# Fitting a nanobody to the strands and loops of an MmcQ-like protein

This site on an MmcQ-like protein from Micrococcales poses a mixed chemical problem. Its strands and loops put valines, a methionine and aromatic rings next to charged and polar groups. A binder has to cover the greasy parts without burying polar atoms that then lack a hydrogen-bond partner.

Target sequence: MFTIEDAMTACAAFPATELSYPFGEDTPVFKVVGKVFAVLDAEQGPGRITLKADPEDAKALVSTFAEVIPGYHMNKKHWITVALPSATVPAEDLIRDSWELVVAGLPRHQRPQG

Starting nanobody: QVQLQESGGGLVQPGGSLRLSCSASGSTSKIFSMGWYRQALGKQRELVANINVFEITDYIDSVKGRFTISRDNAKNMVYLQMNSLKPEDTAVYFCNAESLSHFWDPRPEHYWGQGTQVTVSS

Predicted starting complex, target first:
Amino acid sequence: MFTIEDAMTACAAFPATELSYPFGEDTPVFKVVGKVFAVLDAEQGPGRITLKADPEDAKALVSTFAEVIPGYHMNKKHWITVALPSATVPAEDLIRDSWELVVAGLPRHQRPQG
Amino acid sequence: QVQLQESGGGLVQPGGSLRLSCSASGSTSKIFSMGWYRQALGKQRELVANINVFEITDYIDSVKGRFTISRDNAKNMVYLQMNSLKPEDTAVYFCNAESLSHFWDPRPEHYWGQGTQVTVSS
């Protein structure tokens, strides 16, 4: 079971990750170099996480997993929302993919080293 | 309540540019996104561009590369820079704001401006 607590830990571990609460304590927002890669619903059960995804992966994930819907309040081609806890969705990998996608969109000189 | 005021519409030749502005006033602290819709004569209102508080943008395909949306959060302003205008861009352009009580609310409130005419004609 990959939980909302596991998601918080995974998001916090990436280089240059910034945590803030622009919508209040129940909505942690993780950014890398000022760009959002994860939005969490951490204080309500069940939890949720909204992540950036490659458009083809986003389509496949939504069609494959009941826990995955198009990104909540985000560009639905590039963002997904994953219900947690989950035993079937590869959520840790999806978090890493989101961070990597956001980093890849940065100018080369702004990208974190590591 | 949120009140929206558009400006910047007008008549322009094909290939020309216009910049639309929209100011929000009233209960603006819960505005999550702002954007532009357009309605051509005899057609339904369609999304043109949207930008949220994370500066994540969305554009209808026909304007990608030509239009750029931006926002000034301190002033509650949204702008639409429209370049390389075509006759098919002729429409009334409406500012829209979406207000959320919290991020995970599935039911945003929508607010609309009165619209500003953009006409692209020789």

Numbering runs sequentially along each chain, with no antibody scheme. All structures and changes in binding here come from computation, not experiment.

Initially, the nanobody's F54 in CDR2 and F103 and W104 in CDR3 make the broadest contacts, all meeting around the target's V39. Substitutions are always in the nanobody, and the residues they touch are the target's. Each variant is built on the best design so far and compared with it.

## 1. V53Y/F54N

In CDR2, V53 rests on target F23, while F54 covers F23, V29, V36, V39 and M74. Predicted affinity falls sharply, and the model finds no reliable pose. A small amide is probably a poor cover for that hydrophobic patch, though the bulkier Y53 may contribute.

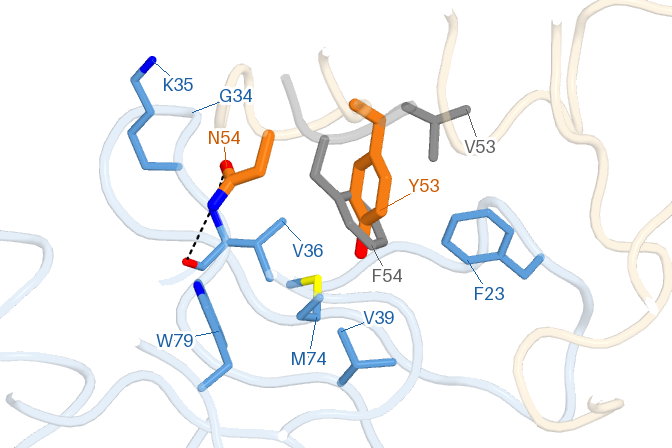
F54N and V53Y near target F23, V36, V39 and M74, with old side chains gray, new ones orange and target residues blue. The close-ups each come from a single predicted structure, whose polar contacts are dashed; the text counts only contacts that most of the models share.

## 2. V53Y/F103T

The same change at V53 accompanies one at F103, which lies against target F23, T27, V39, H73 and M74 and hydrogen-bonds to H73 through its backbone. This pair ranks far worse, with no convincing placement. Threonine cannot span what the ring did, but V53Y, common to both variants, is also a suspect.

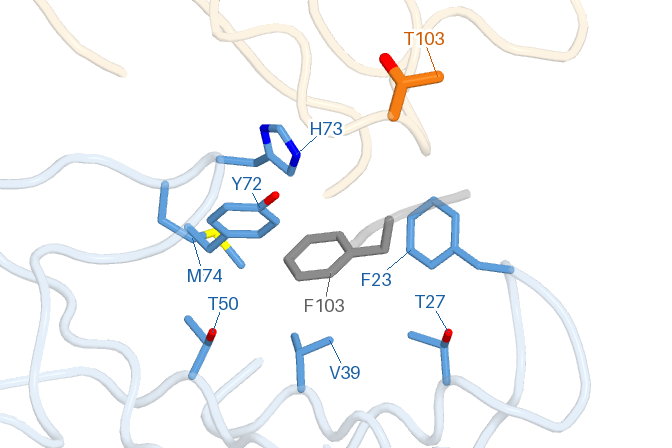
F103T overlaid on the earlier pose, with target F23, T27, V39 and H73.

## 3. N52I/F54Y/D58T

N52 grazes target H73 and M74, F54 occupies its hydrophobic patch, and D58 brushes N75. By the model, this CDR2 variant is much less likely to bind, and its pose is uncertain. Burying a tyrosine hydroxyl among nonpolar side chains could be costly, though three simultaneous changes obscure the cause.

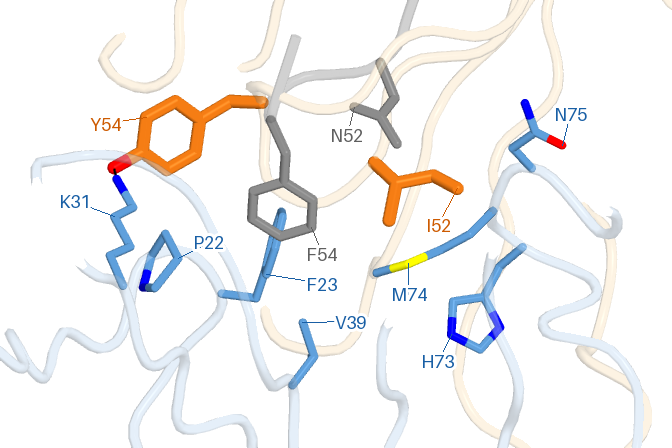
F54Y and N52I near target F23, V39, H73 and M74.

## 4. L100V/D105E

Both CDR3 residues meet target H73, L100 by packing and D105 through a backbone hydrogen bond. The pair is predicted to be harmless, with no real gain. V100 hardly reaches H73, the backbone of E105 bonds to both Y72 and H73, and nanobody N52 gains a hydrogen bond to the H73 backbone. Lost packing and added bonds may cancel, and the starting design stays.

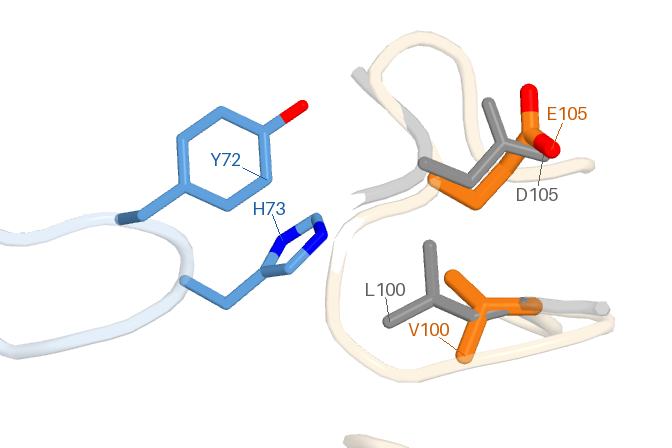
D105E and L100V beside target Y72 and H73.

## 5. S33M/L100N

S33 in CDR1 has no consistent contact, and L100 leans on target H73. Predicted affinity rises, making this the best design so far. M33 now packs against H73 as N100 draws back. Nanobody N52 again bonds to the H73 backbone, while W104 loses its backbone bond to Y72. Methionine's long, flexible side chain plausibly takes over covering the histidine, although neither substitution is tested alone.

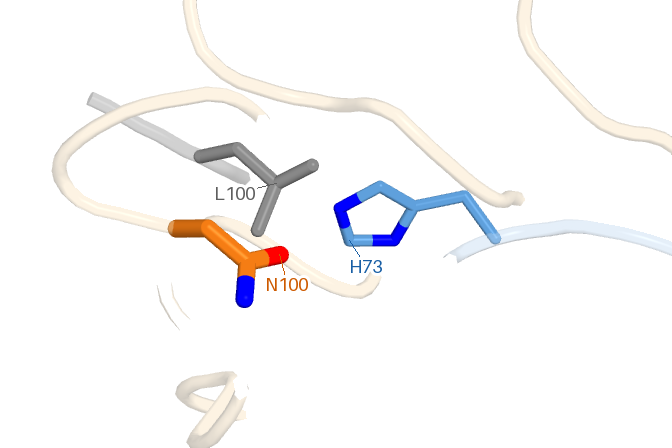
L100N beside target H73.

## 6. N52Y/W104L

N52 holds its new bond to target H73, and W104 spreads across V39, L40, D41, R48, Y72 and T81. The variant is far inferior by the score and cannot be placed with confidence. Leucine probably covers too little of the indole's footprint, and tyrosine is unlikely to reproduce the short amide's bond.

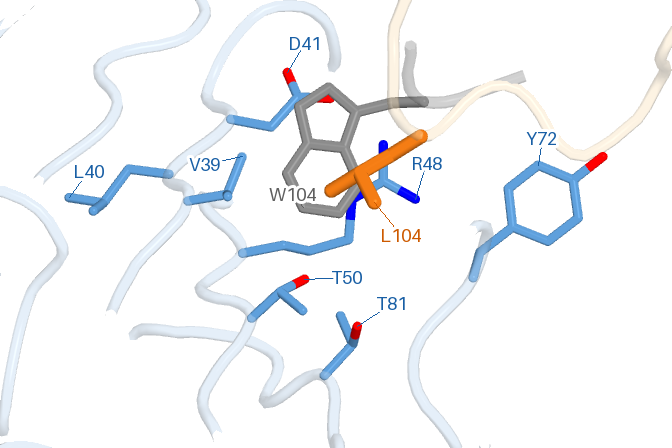
W104L among target V39, L40, D41, R48, Y72 and T81.

## 7. T57S/F103L

The backbone of T57 bonds to target N75, and F103 contacts F23, T27, V39 and H73. The substitutions are predicted to be very harmful. L103 keeps its packing and backbone bond with H73 but loses the other three partners, and S57 only skims N75. Nanobody W104 gains a hydrogen bond to D41 and loses T81. Hydrophobicity alone seems insufficient at 103, where leucine lacks a ring's reach, though the lost N75 bond may matter too.

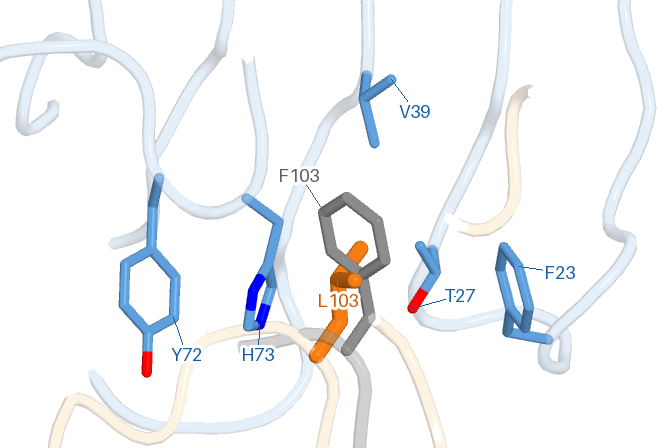
F103L with target F23, T27, V39, Y72 and H73.

## 8. D58N/F103K

D58 now packs against target N75, and F103 sits between F23, T27, V39 and H73. The result ranks much worse, without a dependable pose. The likelier culprit is lysine, which brings a charge to a largely nonpolar spot and has no flat face to pack with.

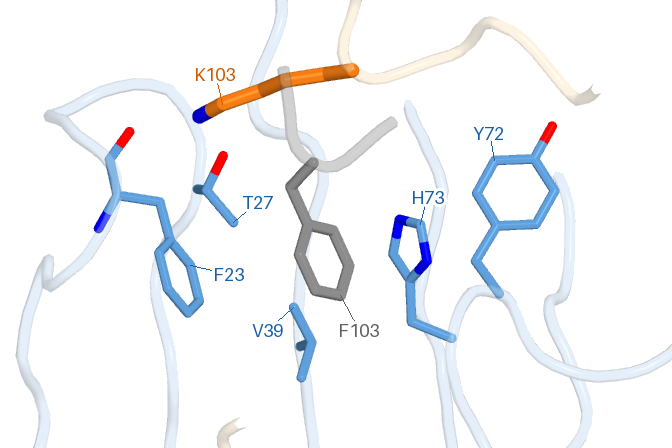
F103K superimposed on the earlier pose, near target F23, T27, V39 and H73.

## 9. T57V/D58F

Both CDR2 residues touch target N75, T57 by a backbone bond and D58 by packing. Predicted affinity is about unchanged, so the pair is not kept. V57 preserves the bond and F58 the packing. Valine shares threonine's branched shape, which may matter more than the hydroxyl, and 58 apparently does not need a charge.

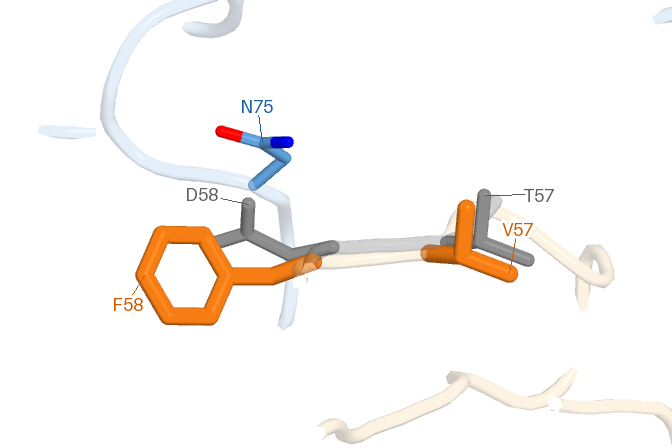
T57V and D58F beside target N75.

## 10. S99V/H102Y/F103Y

In CDR3, S99 and H102 have no regular partners, while F103 touches target F23, T27, V39 and H73. The model finds this variant more likely to bind, and all three substitutions carry forward. Y103 retains those contacts and the backbone bond, Y102 just reaches target E43, and V99 stays clear. Keeping a ring evidently preserves the fit, but the contacts do not explain the gain.

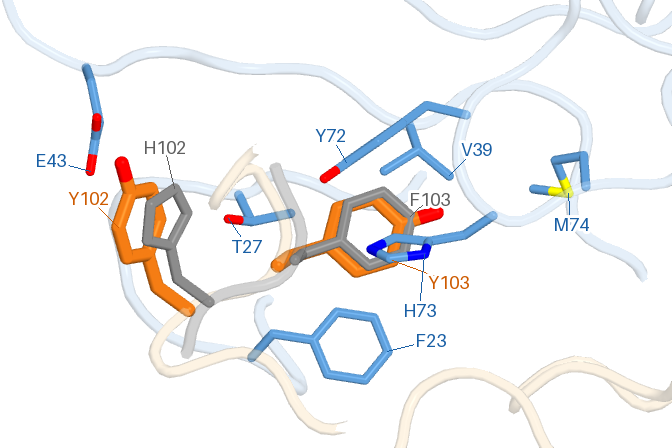
F103Y and H102Y with target F23, T27, V39, E43 and H73.

## 11. Y103Q/D105K

Y103 holds the ring's usual contacts, and the backbone of D105 now bonds to target Y72. Predicted affinity drops steeply, and no trustworthy pose emerges. Glutamine gives up the aromatic surface, and the charge reversal at 105 may also unsettle the loop.

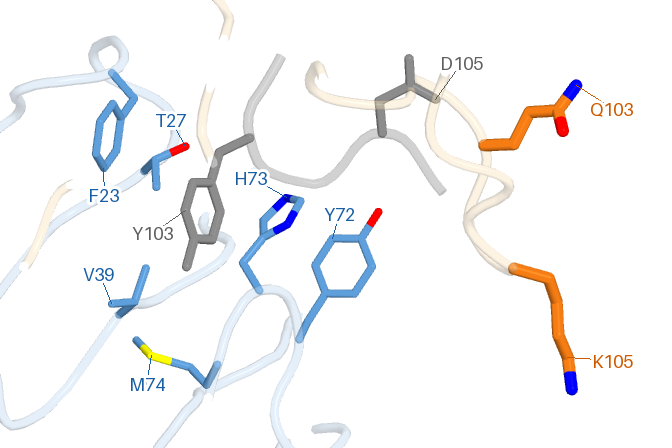
Y103Q and D105K laid over the earlier pose, near target F23, V39, Y72 and H73.

## 12. Y59D/Y103S/R107L

Y59 in CDR2 makes no lasting contact, Y103 packs on target F23, T27, V39 and H73, and R107 in CDR3 grazes Y72. By the score this is greatly inferior, with its placement unresolved. Since the other two hardly touch the target, the space left by serine at 103 is the simplest explanation.

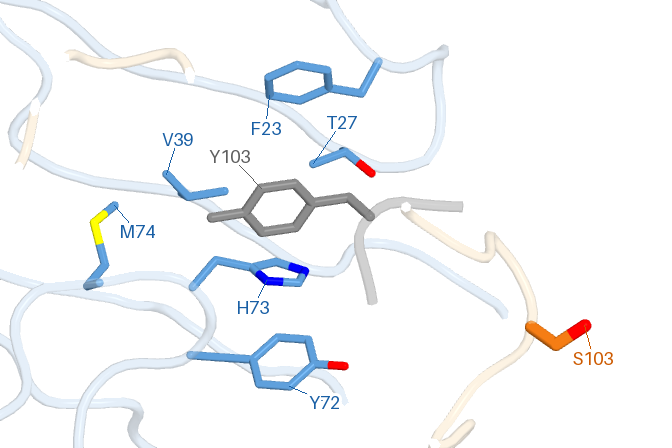
Y103S overlaid on the earlier pose, with target F23, T27, V39 and H73.

## 13. F54V/Y103R

The two nanobody rings changed here share target F23 and V39. Replacing them is predicted to be severely harmful, and the model settles on no pose. Valine is nonpolar but short, and arginine is long but charged, so this shared surface probably loses its cover from both sides.

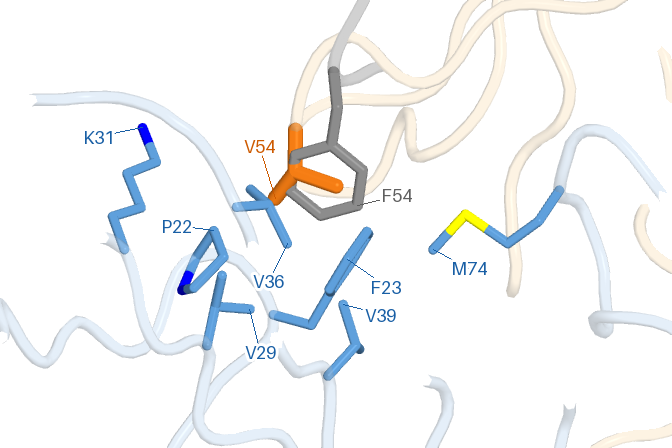
F54V near target F23, V29, V36, V39 and M74.

## 14. E55D/P108I

Neither E55 in CDR2 nor P108 in CDR3 contacts the target consistently. The variant ranks better and becomes the best design so far. D55 still has no partner, I108 lightly touches target Y72, and nanobody N100 gains a hydrogen bond to Y72. Removing proline may let CDR3 settle differently, though a contribution from D55 cannot be excluded.

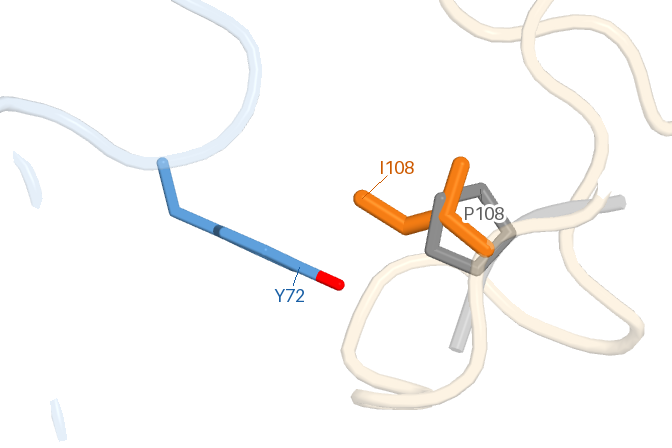
P108I beside target Y72.

## 15. F54Y/Y102F

F54 covers target F23, V29, V36, V39 and M74, while Y102 by now has no stable contact. Moving a hydroxyl from one ring to the other makes binding far less likely by the model, with no credible pose. As in variant 3, tyrosine at 54 is the suspect, because this patch seems to offer its hydroxyl little room or polar company.

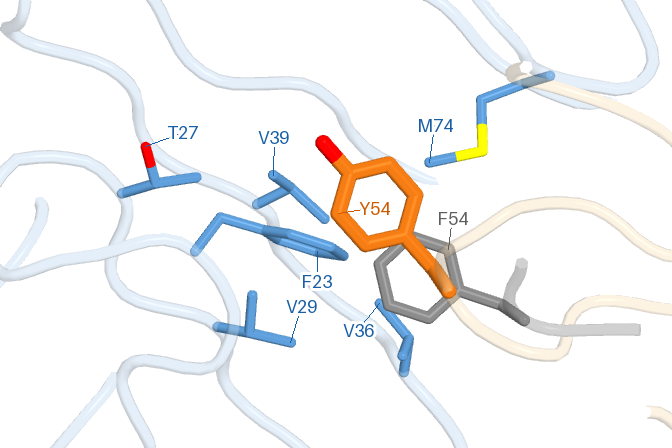
F54Y among target F23, V29, V36, V39 and M74.

## 16. M33S/Y103F/I108E

M33 rests on target H73, Y103 on F23, T27, V39 and H73, and I108 grazes Y72. Predicted affinity falls a long way. S33 loses H73, F103 no longer packs on T27 or H73, and nanobody N52, N100 and D105 lose their bonds to H73 or Y72.

There are gains as well. E108 forms a salt bridge with target K76, and nanobody E98, N100 and D105 make new contacts with H73. These apparently cannot repay the lost packing and bonds, though no single substitution can be blamed.

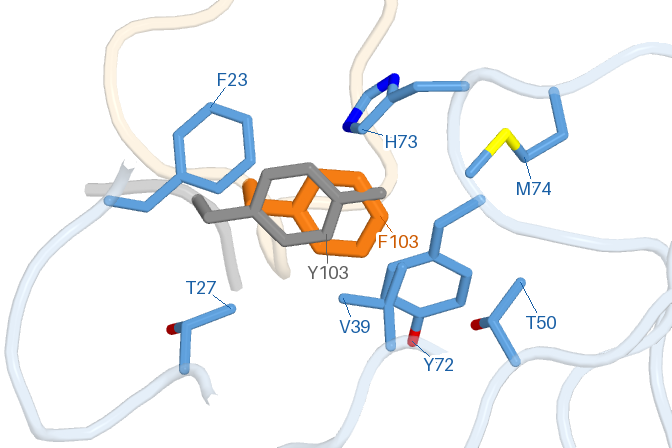
Y103F with target F23, T27, V39, Y72 and H73.

## 17. N52T/D58E

N52 hydrogen-bonds to the backbone of target H73, and D58 lies against N75. Mild as they look, these substitutions rank far worse and leave the pose in doubt. Since 58 accepts phenylalanine in variant 9, suspicion falls on threonine, which may be too short to make the bond at 52.

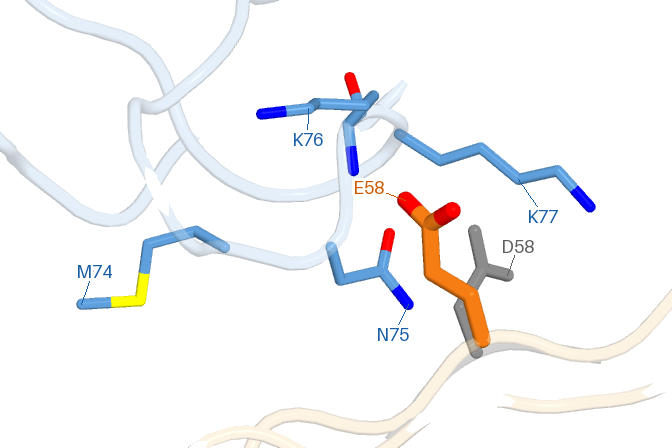
D58E superimposed on the earlier pose, near target M74, N75, K76 and K77.

## What this target wants

The best design overall is variant 14, which carries S33M/E55D/S99V/L100N/H102Y/F103Y/P108I. It ranks far better than the start and has a confidently predicted interface.

Final nanobody: QVQLQESGGGLVQPGGSLRLSCSASGSTSKIFMMGWYRQALGKQRELVANINVFDITDYIDSVKGRFTISRDNAKNMVYLQMNSLKPEDTAVYFCNAEVNSYYWDPRIEHYWGQGTQVTVSS

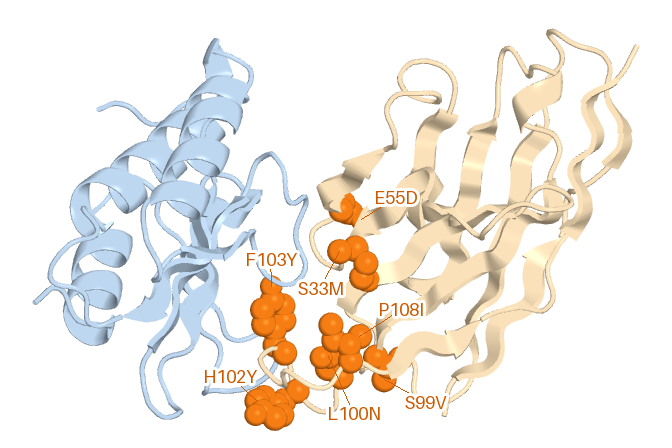
The final complex, with the target pale blue, the nanobody pale orange and side chains that differ from the start as orange spheres.

The predictions favor three nanobody rings around the target's V39. These are phenylalanine at 54 on the hydrophobic patch, tyrosine or phenylalanine at 103 between F23 and H73, and tryptophan at 104 reaching from L40 to Y72. Nanobody F32, V53 and I56 extend the cover over target F23, M74 and W79.

Along the target's Y72–N75 stretch, they favor methionine at 33 for packing, asparagines at 52 and 100 for hydrogen bonds, and backbone bonds from 57, 103 and 105. Positions 57, 58 and 105 tolerate some change, and a framework salt bridge joins nanobody D61 to target K77.

The predictions argue against nonaromatic residues at 103, shrinking 104, replacing N52, and putting a hydroxyl or a smaller side chain at 54. They also discourage trading central packing for a peripheral salt bridge. Because every variant combines substitutions, these preferences are inferences, best supported at 54 and 103.